Target, the 3D domain-containing protein from Heliobacterium mobile: MDPTPSRGGRPKPTYEITAYTLSDKGMNGRGITASGTRAKPGRTIAAGPEIPFGTKVIIEGVGERIVEDRGGAIRHGHIDLLVSDTKTALEFGRQHLKVHILDGR

Starting binder: SEEEKIIKAGKIMTENMNEILDKIAEKVEKEAKGYSDEEKLKMAAREFSKVLLKIKKKYGVDDEDFELNWTESFIGKYRHLLNQ

All structures and changes in binding described here were computed predictions, not measurements.

## Trial 1: I7D

I7D ranked worse than the starting design, the first parent. Ile7, in the binder's first helix, had rested against the target's Ile32 and Arg38, whereas the Asp variant could not be placed reliably. Asp might seem a natural partner for arginine, but a short, charged side chain probably made a poor substitute for the nonpolar surface beside Ile32.

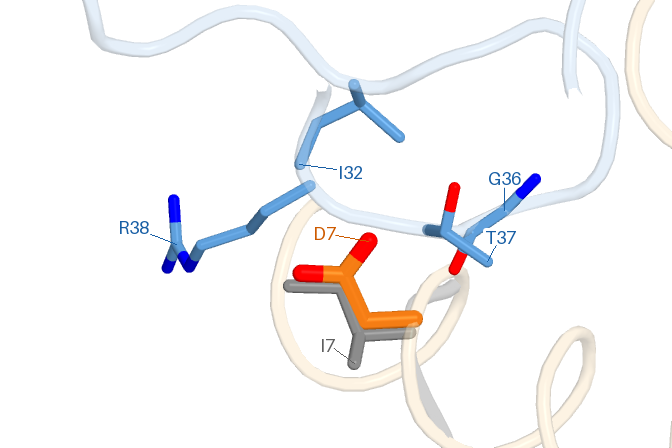
I7D laid onto the parent's pose, with the old side chain in gray, the new one in orange, and target residues Ile32, Gly36, Thr37 and Arg38 in blue. Here and below, any dashes link polar atoms that lie close in one sampled model; the text follows the consensus of the predictions, so the two can differ.

## Trial 2: F66Y/L81D

F66Y/L81D came out behind in the prediction and was dropped. Both positions lay in the binder's third helix, where Phe66 had grazed the target's Ser35 and Gly36, and Leu81 had just reached its Arg105. The variant had no dependable binding pose. Each swap made a nonpolar side chain more polar, but their effects could not be separated.

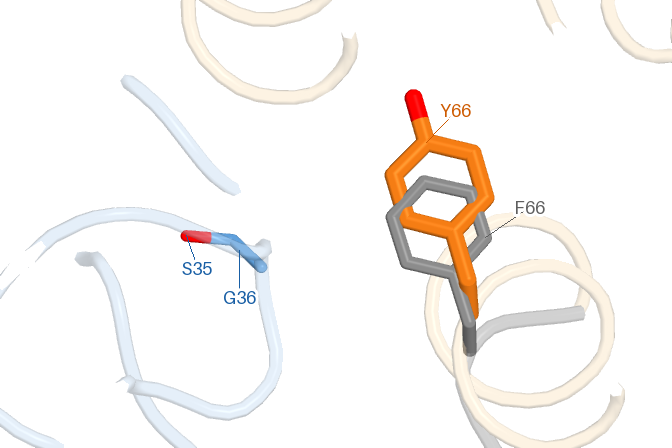
F66Y near the target's Ser35 and Gly36.

## Trial 3: I7A

I7A was predicted to be very damaging. The binder's Ile7 had covered the target's Ile32 and Arg38, and with only a methyl group left there, the complex became uncertain. Ala suits a helix and adds no charge, so the likely problem was simply the loss of hydrophobic bulk. The starting design remained the parent.

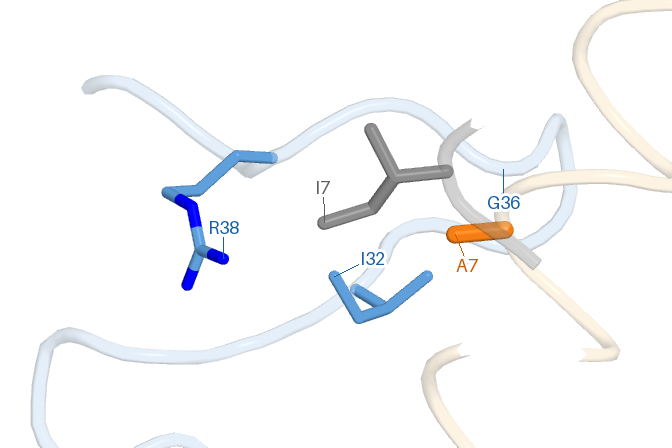
I7A beside the target's Ile32, Gly36 and Arg38.

## Trial 4: I7L

I7L ranked far better and became the parent. The binder's Leu7 kept the contacts with the target's Ile32 and Arg38 and added Thr37. Elsewhere, the binder's Asn69 settled against the target's Arg70.

Leu and Ile are the same size, but Leu branches one carbon farther from the backbone. That shape probably fitted this stretch of target loop more closely.

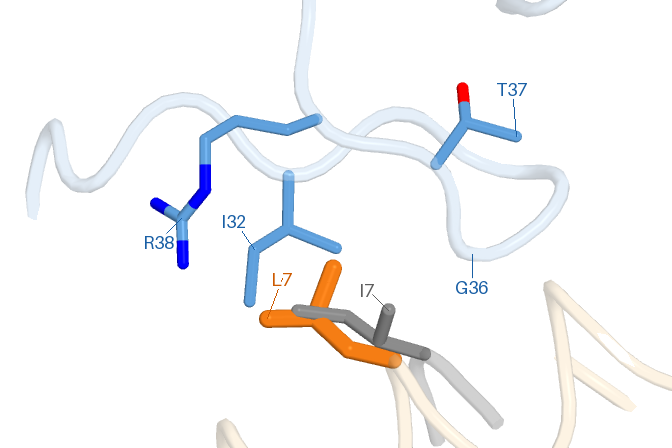
I7L among the target's Ile32, Gly36, Thr37 and Arg38.

## Trial 5: T14L

T14L was predicted to be advantageous and was carried forward with Leu7. Thr14, in the binder's first helix, had only brushed the target's Ser35 and Thr37. Leu14 instead lay against the target's Phe53, and a salt bridge appeared between the binder's Glu72 and the target's Arg70. The longer, nonpolar side chain plausibly helped by covering an aromatic ring that Thr could not reach.

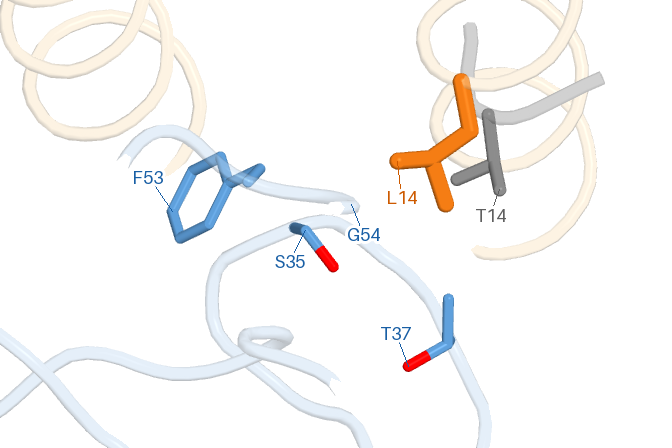
T14L with the target's Ser35, Thr37, Phe53 and Gly54.

## Trial 6: I6T

I6T was predicted to be tolerated, ranking about level with the parent, which was kept. The binder's Ile6 had made only glancing contact with the target's Ile32 and Gly36, and Thr6 did the same. Although adjacent to Leu7, this position apparently contributed too little for a smaller, more polar residue to matter.

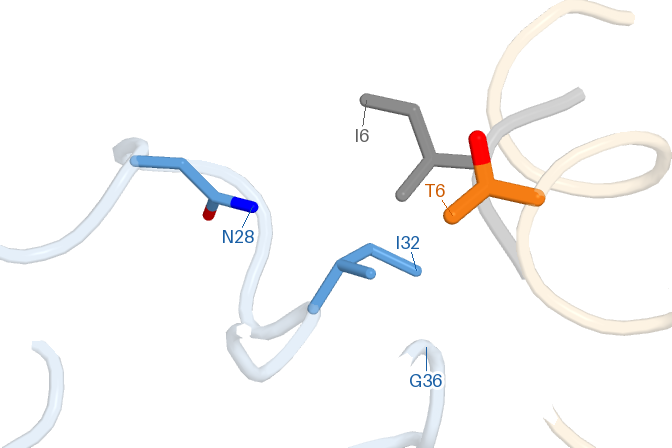
I6T near the target's Asn28, Ile32 and Gly36.

## Trial 7: L7A/Q84A

L7A/Q84A came out far behind in the prediction. The binder's Leu7 had nestled against the target's Ile32, Thr37 and Arg38, while Ala7 merely skimmed Ile32 and Gly36. Position 84, at the binder's C-terminus, had no lasting target contact as either Gln or Ala.

The binder's Glu72 also lost its salt bridge to the target's Arg70. New contacts from the binder's Leu14 and Asn18, to the target's Thr37 and Arg105 respectively, did not compensate. Given trial 3, L7A was the likelier cause, though this pair did not isolate it.

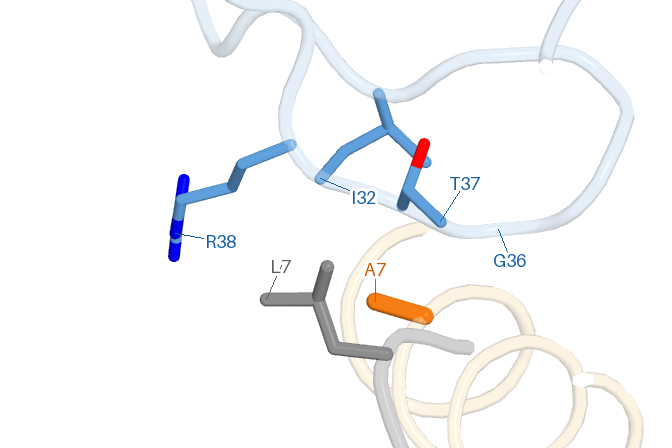
L7A beside the target's Ile32, Gly36, Thr37 and Arg38.

## Trial 8: K5R

K5R left the ranking essentially unchanged and was not kept. Neither Lys nor Arg at this position in the binder's first helix made a persistent contact with the target. Exchanging one long, positive side chain for another away from the interface presumably changed little that the target could sense.

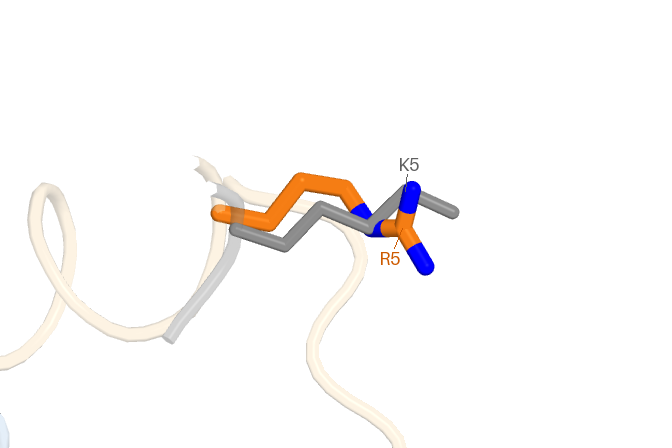
K5R, with no target residue close enough to be drawn.

## Trial 9: F66Q

F66Q was expected to hurt binding badly. The binder's Phe66 had only lightly touched the target's Ala34, Ser35 and Gly36. Gln66 formed a hydrogen bond to the backbone of Ala34, as did the binder's Asn69, and the binder's Asn18 met the target's Arg105. However, the binder's Trp70 lost its contact with the target's Phe53.

The Phe66 ring may have supported Trp70, one helical turn away, or the binder's own core. Whatever the cause, the added hydrogen bonds did not make up for losing it.

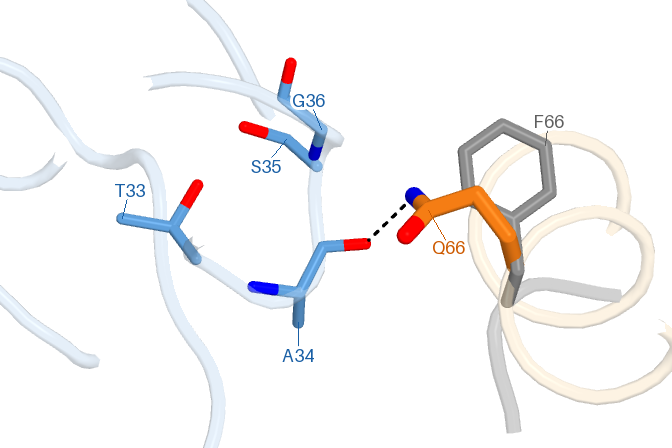
F66Q next to the target's Thr33, Ala34, Ser35 and Gly36.

## Trial 10: L21F/H80N

L21F/H80N came out ahead in the prediction, and both swaps joined Leu7 and Leu14 in the parent. Position 21, in the binder's first helix, stayed at the fringe of the target's Arg105 as either Leu or Phe. In the third helix, His80 had no consistent target contact, but Asn80 hydrogen-bonded to the backbone of the target's Glu50.

A small amide is well suited to pairing with an exposed loop backbone. That bond was the visible change, but neither swap was tried alone, so the gain belonged to the pair.

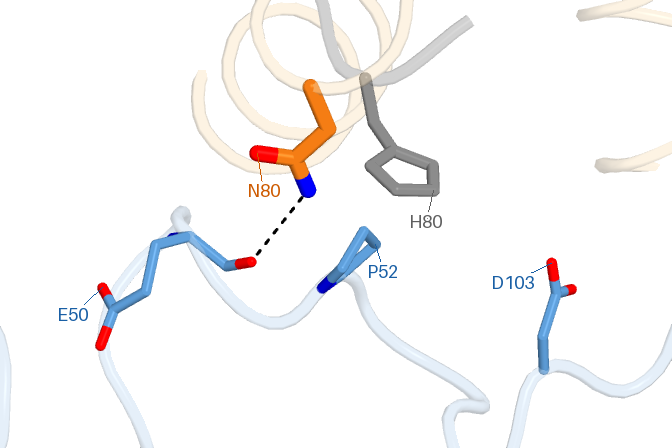
H80N near the target's Glu50, Pro52 and Asp103.

## Trial 11: F21Y

F21Y ranked worse, so the parent kept Phe21. That binder residue had made marginal contact with the target's Arg105, and Tyr21 had no stable target contact at all. So small a change hardly explained the result. The added hydroxyl may have been awkward to accommodate at a site that had accepted nonpolar Leu and Phe.

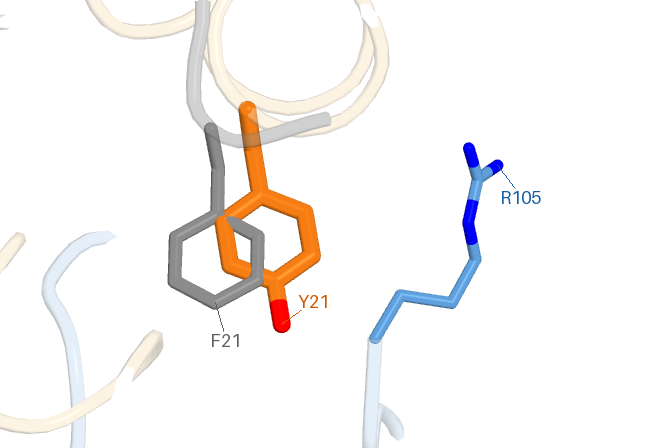
F21Y and the target's Arg105.

## Trial 12: L14V

L14V was predicted to be damaging and was discarded. The binder's Leu14 had pressed against the target's Phe53, whereas Val14 only grazed the target's Thr37. Val has much the same short, branched shape as the original Thr, and neither engaged the ring. This suggested that the position needed reach as well as nonpolar character.

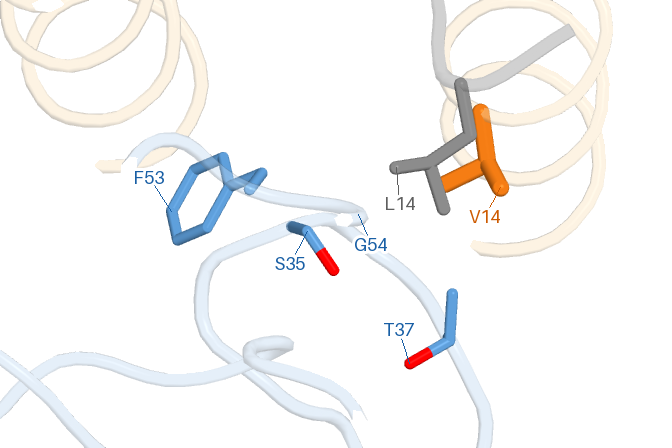
L14V with the target's Ser35, Thr37, Phe53 and Gly54.

## Trial 13: L7F/S73D

L7F/S73D came out behind the parent in the prediction. The binder's Phe7 met the same target residues as Leu7 had: Ile32, Thr37 and Arg38. In the third helix, Asp73 kept Ser73's contact with the target's Phe53 and its hydrogen bond to that residue's backbone. It also reached the target's Pro52 and formed a salt bridge with its Arg70.

The binder's Ile6 drew closer to the target's Ile32 and Gly36, and its Phe66 to Gly36, but its Asn80 lost the bond to the target's Glu50. Either swap might have shifted the binder unfavorably, and the extra contacts brought no net benefit.

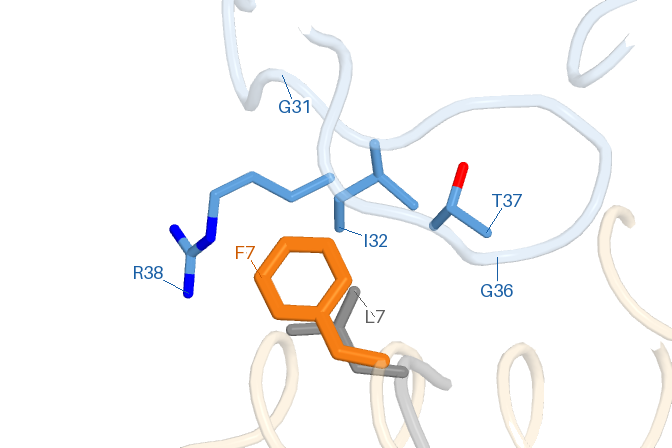
L7F among the target's Gly31, Ile32, Gly36, Thr37 and Arg38.

## Trial 14: G10D/D22E

G10D/D22E ranked far worse, and the variant had no trustworthy pose. In the binder's first helix, Gly10 had sat just within reach of the target's Ser35 and Gly36, while Asp22 had formed a salt bridge with its Arg105.

Glu preserved the charge at position 22, whereas Asp10 introduced both bulk and charge close to a target loop. Crowding at position 10 was therefore a reasonable suspicion, but the longer Glu could also have contributed.

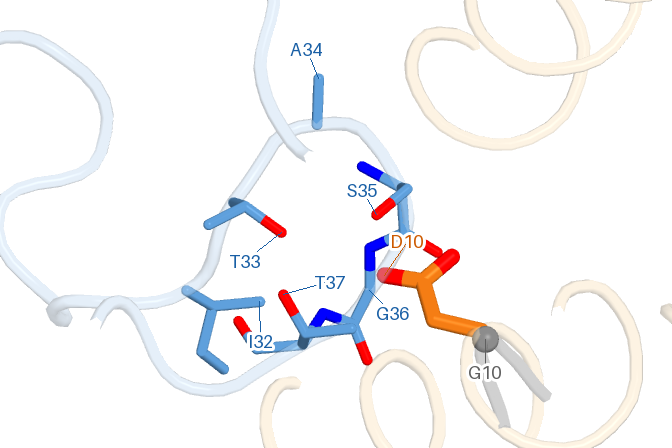
G10D laid onto the parent's pose, beside the target loop from Ile32 to Thr37.

## Trial 15: S73M

S73M was predicted to be strongly damaging. The binder's Ser73 had both touched the target's Phe53 and hydrogen-bonded to its backbone. Met73 lay against Pro52 and Phe53 but could not supply that bond, and the binder's Asn80 lost its bond to the target's Glu50 too.

A potentially repulsive approach between the binder's Lys77 and the target's Arg105 disappeared, without rescuing the design. The site seemed to favor a compact hydrogen-bonding residue over added hydrophobic surface.

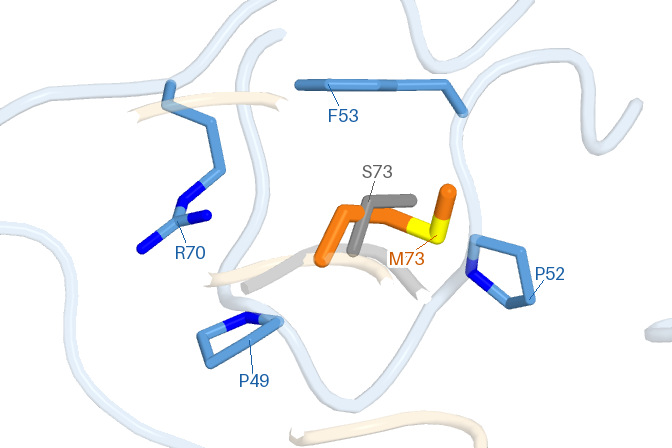
S73M among the target's Pro49, Pro52, Phe53 and Arg70.

## Trial 16: E3D

E3D was predicted to be tolerated, with no real gain, so the parent stayed. Near the start of the binder's first helix, Glu3 had leaned on the target's Arg30 and Ile32. Asp3 kept the Ile32 contact and formed a salt bridge with Arg30. Charge pairs at the edge of an interface compete with water, which may be why this one added so little.

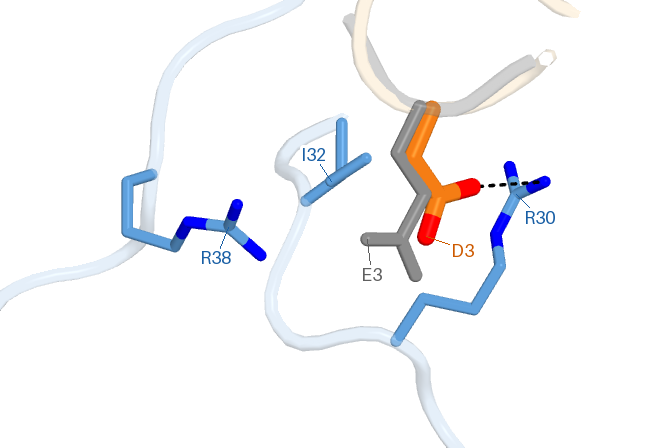
E3D near the target's Arg30, Ile32 and Arg38.

## Trial 17: I6W

I6W was expected to hurt binding and was not adopted. The binder's Ile6 had only skirted the target's Ile32 and Gly36. Trp6 made fuller contact with both, and the binder's Asn69 gained a hydrogen bond to the backbone of the target's Ala34. These contacts did not explain the decline. Since the smaller Thr had been tolerated, the large ring may have disturbed the fit nearby.

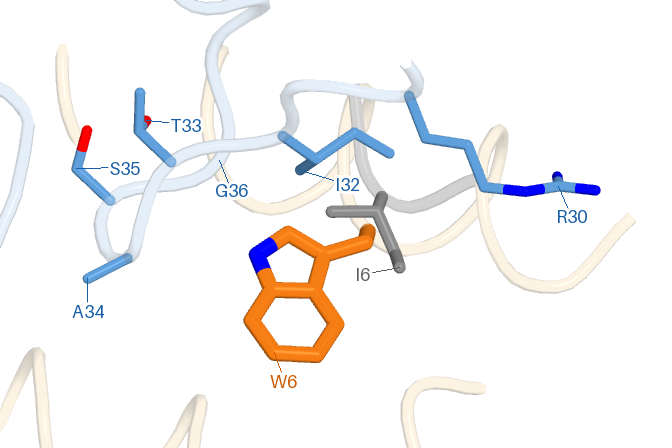
I6W beside the target's Arg30 and its loop from Ile32 to Gly36.

## The best design and what the target wants

The best design came from trial 10 and carried I7L/T14L/L21F/H80N. It ranked far better than the start, and its interface was predicted with confidence.

Final binder: SEEEKILKAGKIMLENMNEIFDKIAEKVEKEAKGYSDEEKLKMAAREFSKVLLKIKKKYGVDDEDFELNWTESFIGKYRNLLNQ

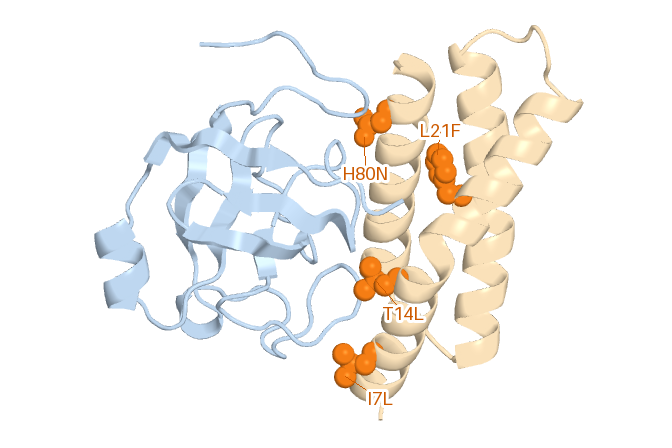
The final complex, with the target in pale blue, the binder in pale orange, and side chains that differ from the start as orange spheres.

The predictions favored well-fitted nonpolar side chains at two target sites. Against the target's Ile32, Thr37 and Arg38, binder position 7 did best with Leu, well ahead of Ile, while Ala and Asp fell behind Ile. At the target's Phe53, binder position 14 needed the reach of Leu rather than Thr or Val. The binder's Met17, Asn69 and Trp70 also surrounded Phe53, though they were never varied.

Polar groups in the binder's third helix met the target's loop backbone: Trp70 at Ser35, Ser73 at Phe53, and Asn80 at Glu50. The predictions favored keeping position 73 small and able to hydrogen-bond, and supported Asn80 together with Phe21. They also favored retaining Phe66 despite its slight direct contact. The binder's Asp22 paired with the target's Arg105, but its importance was not tested alone. Modest swaps at binder positions 3, 5 and 6 made little difference.

The swaps to avoid, according to the predictions, were those that shrank binder position 7 or 14, or placed Trp at 6, Tyr at 21, Gln at 66 or Met at 73. Adding a side chain at Gly10 also deserved caution, on the evidence of a double swap. Extra hydrogen bonds and salt bridges were no guarantee of a better predicted binder, and the clearest gains came from leucines that fitted the target's nonpolar surfaces.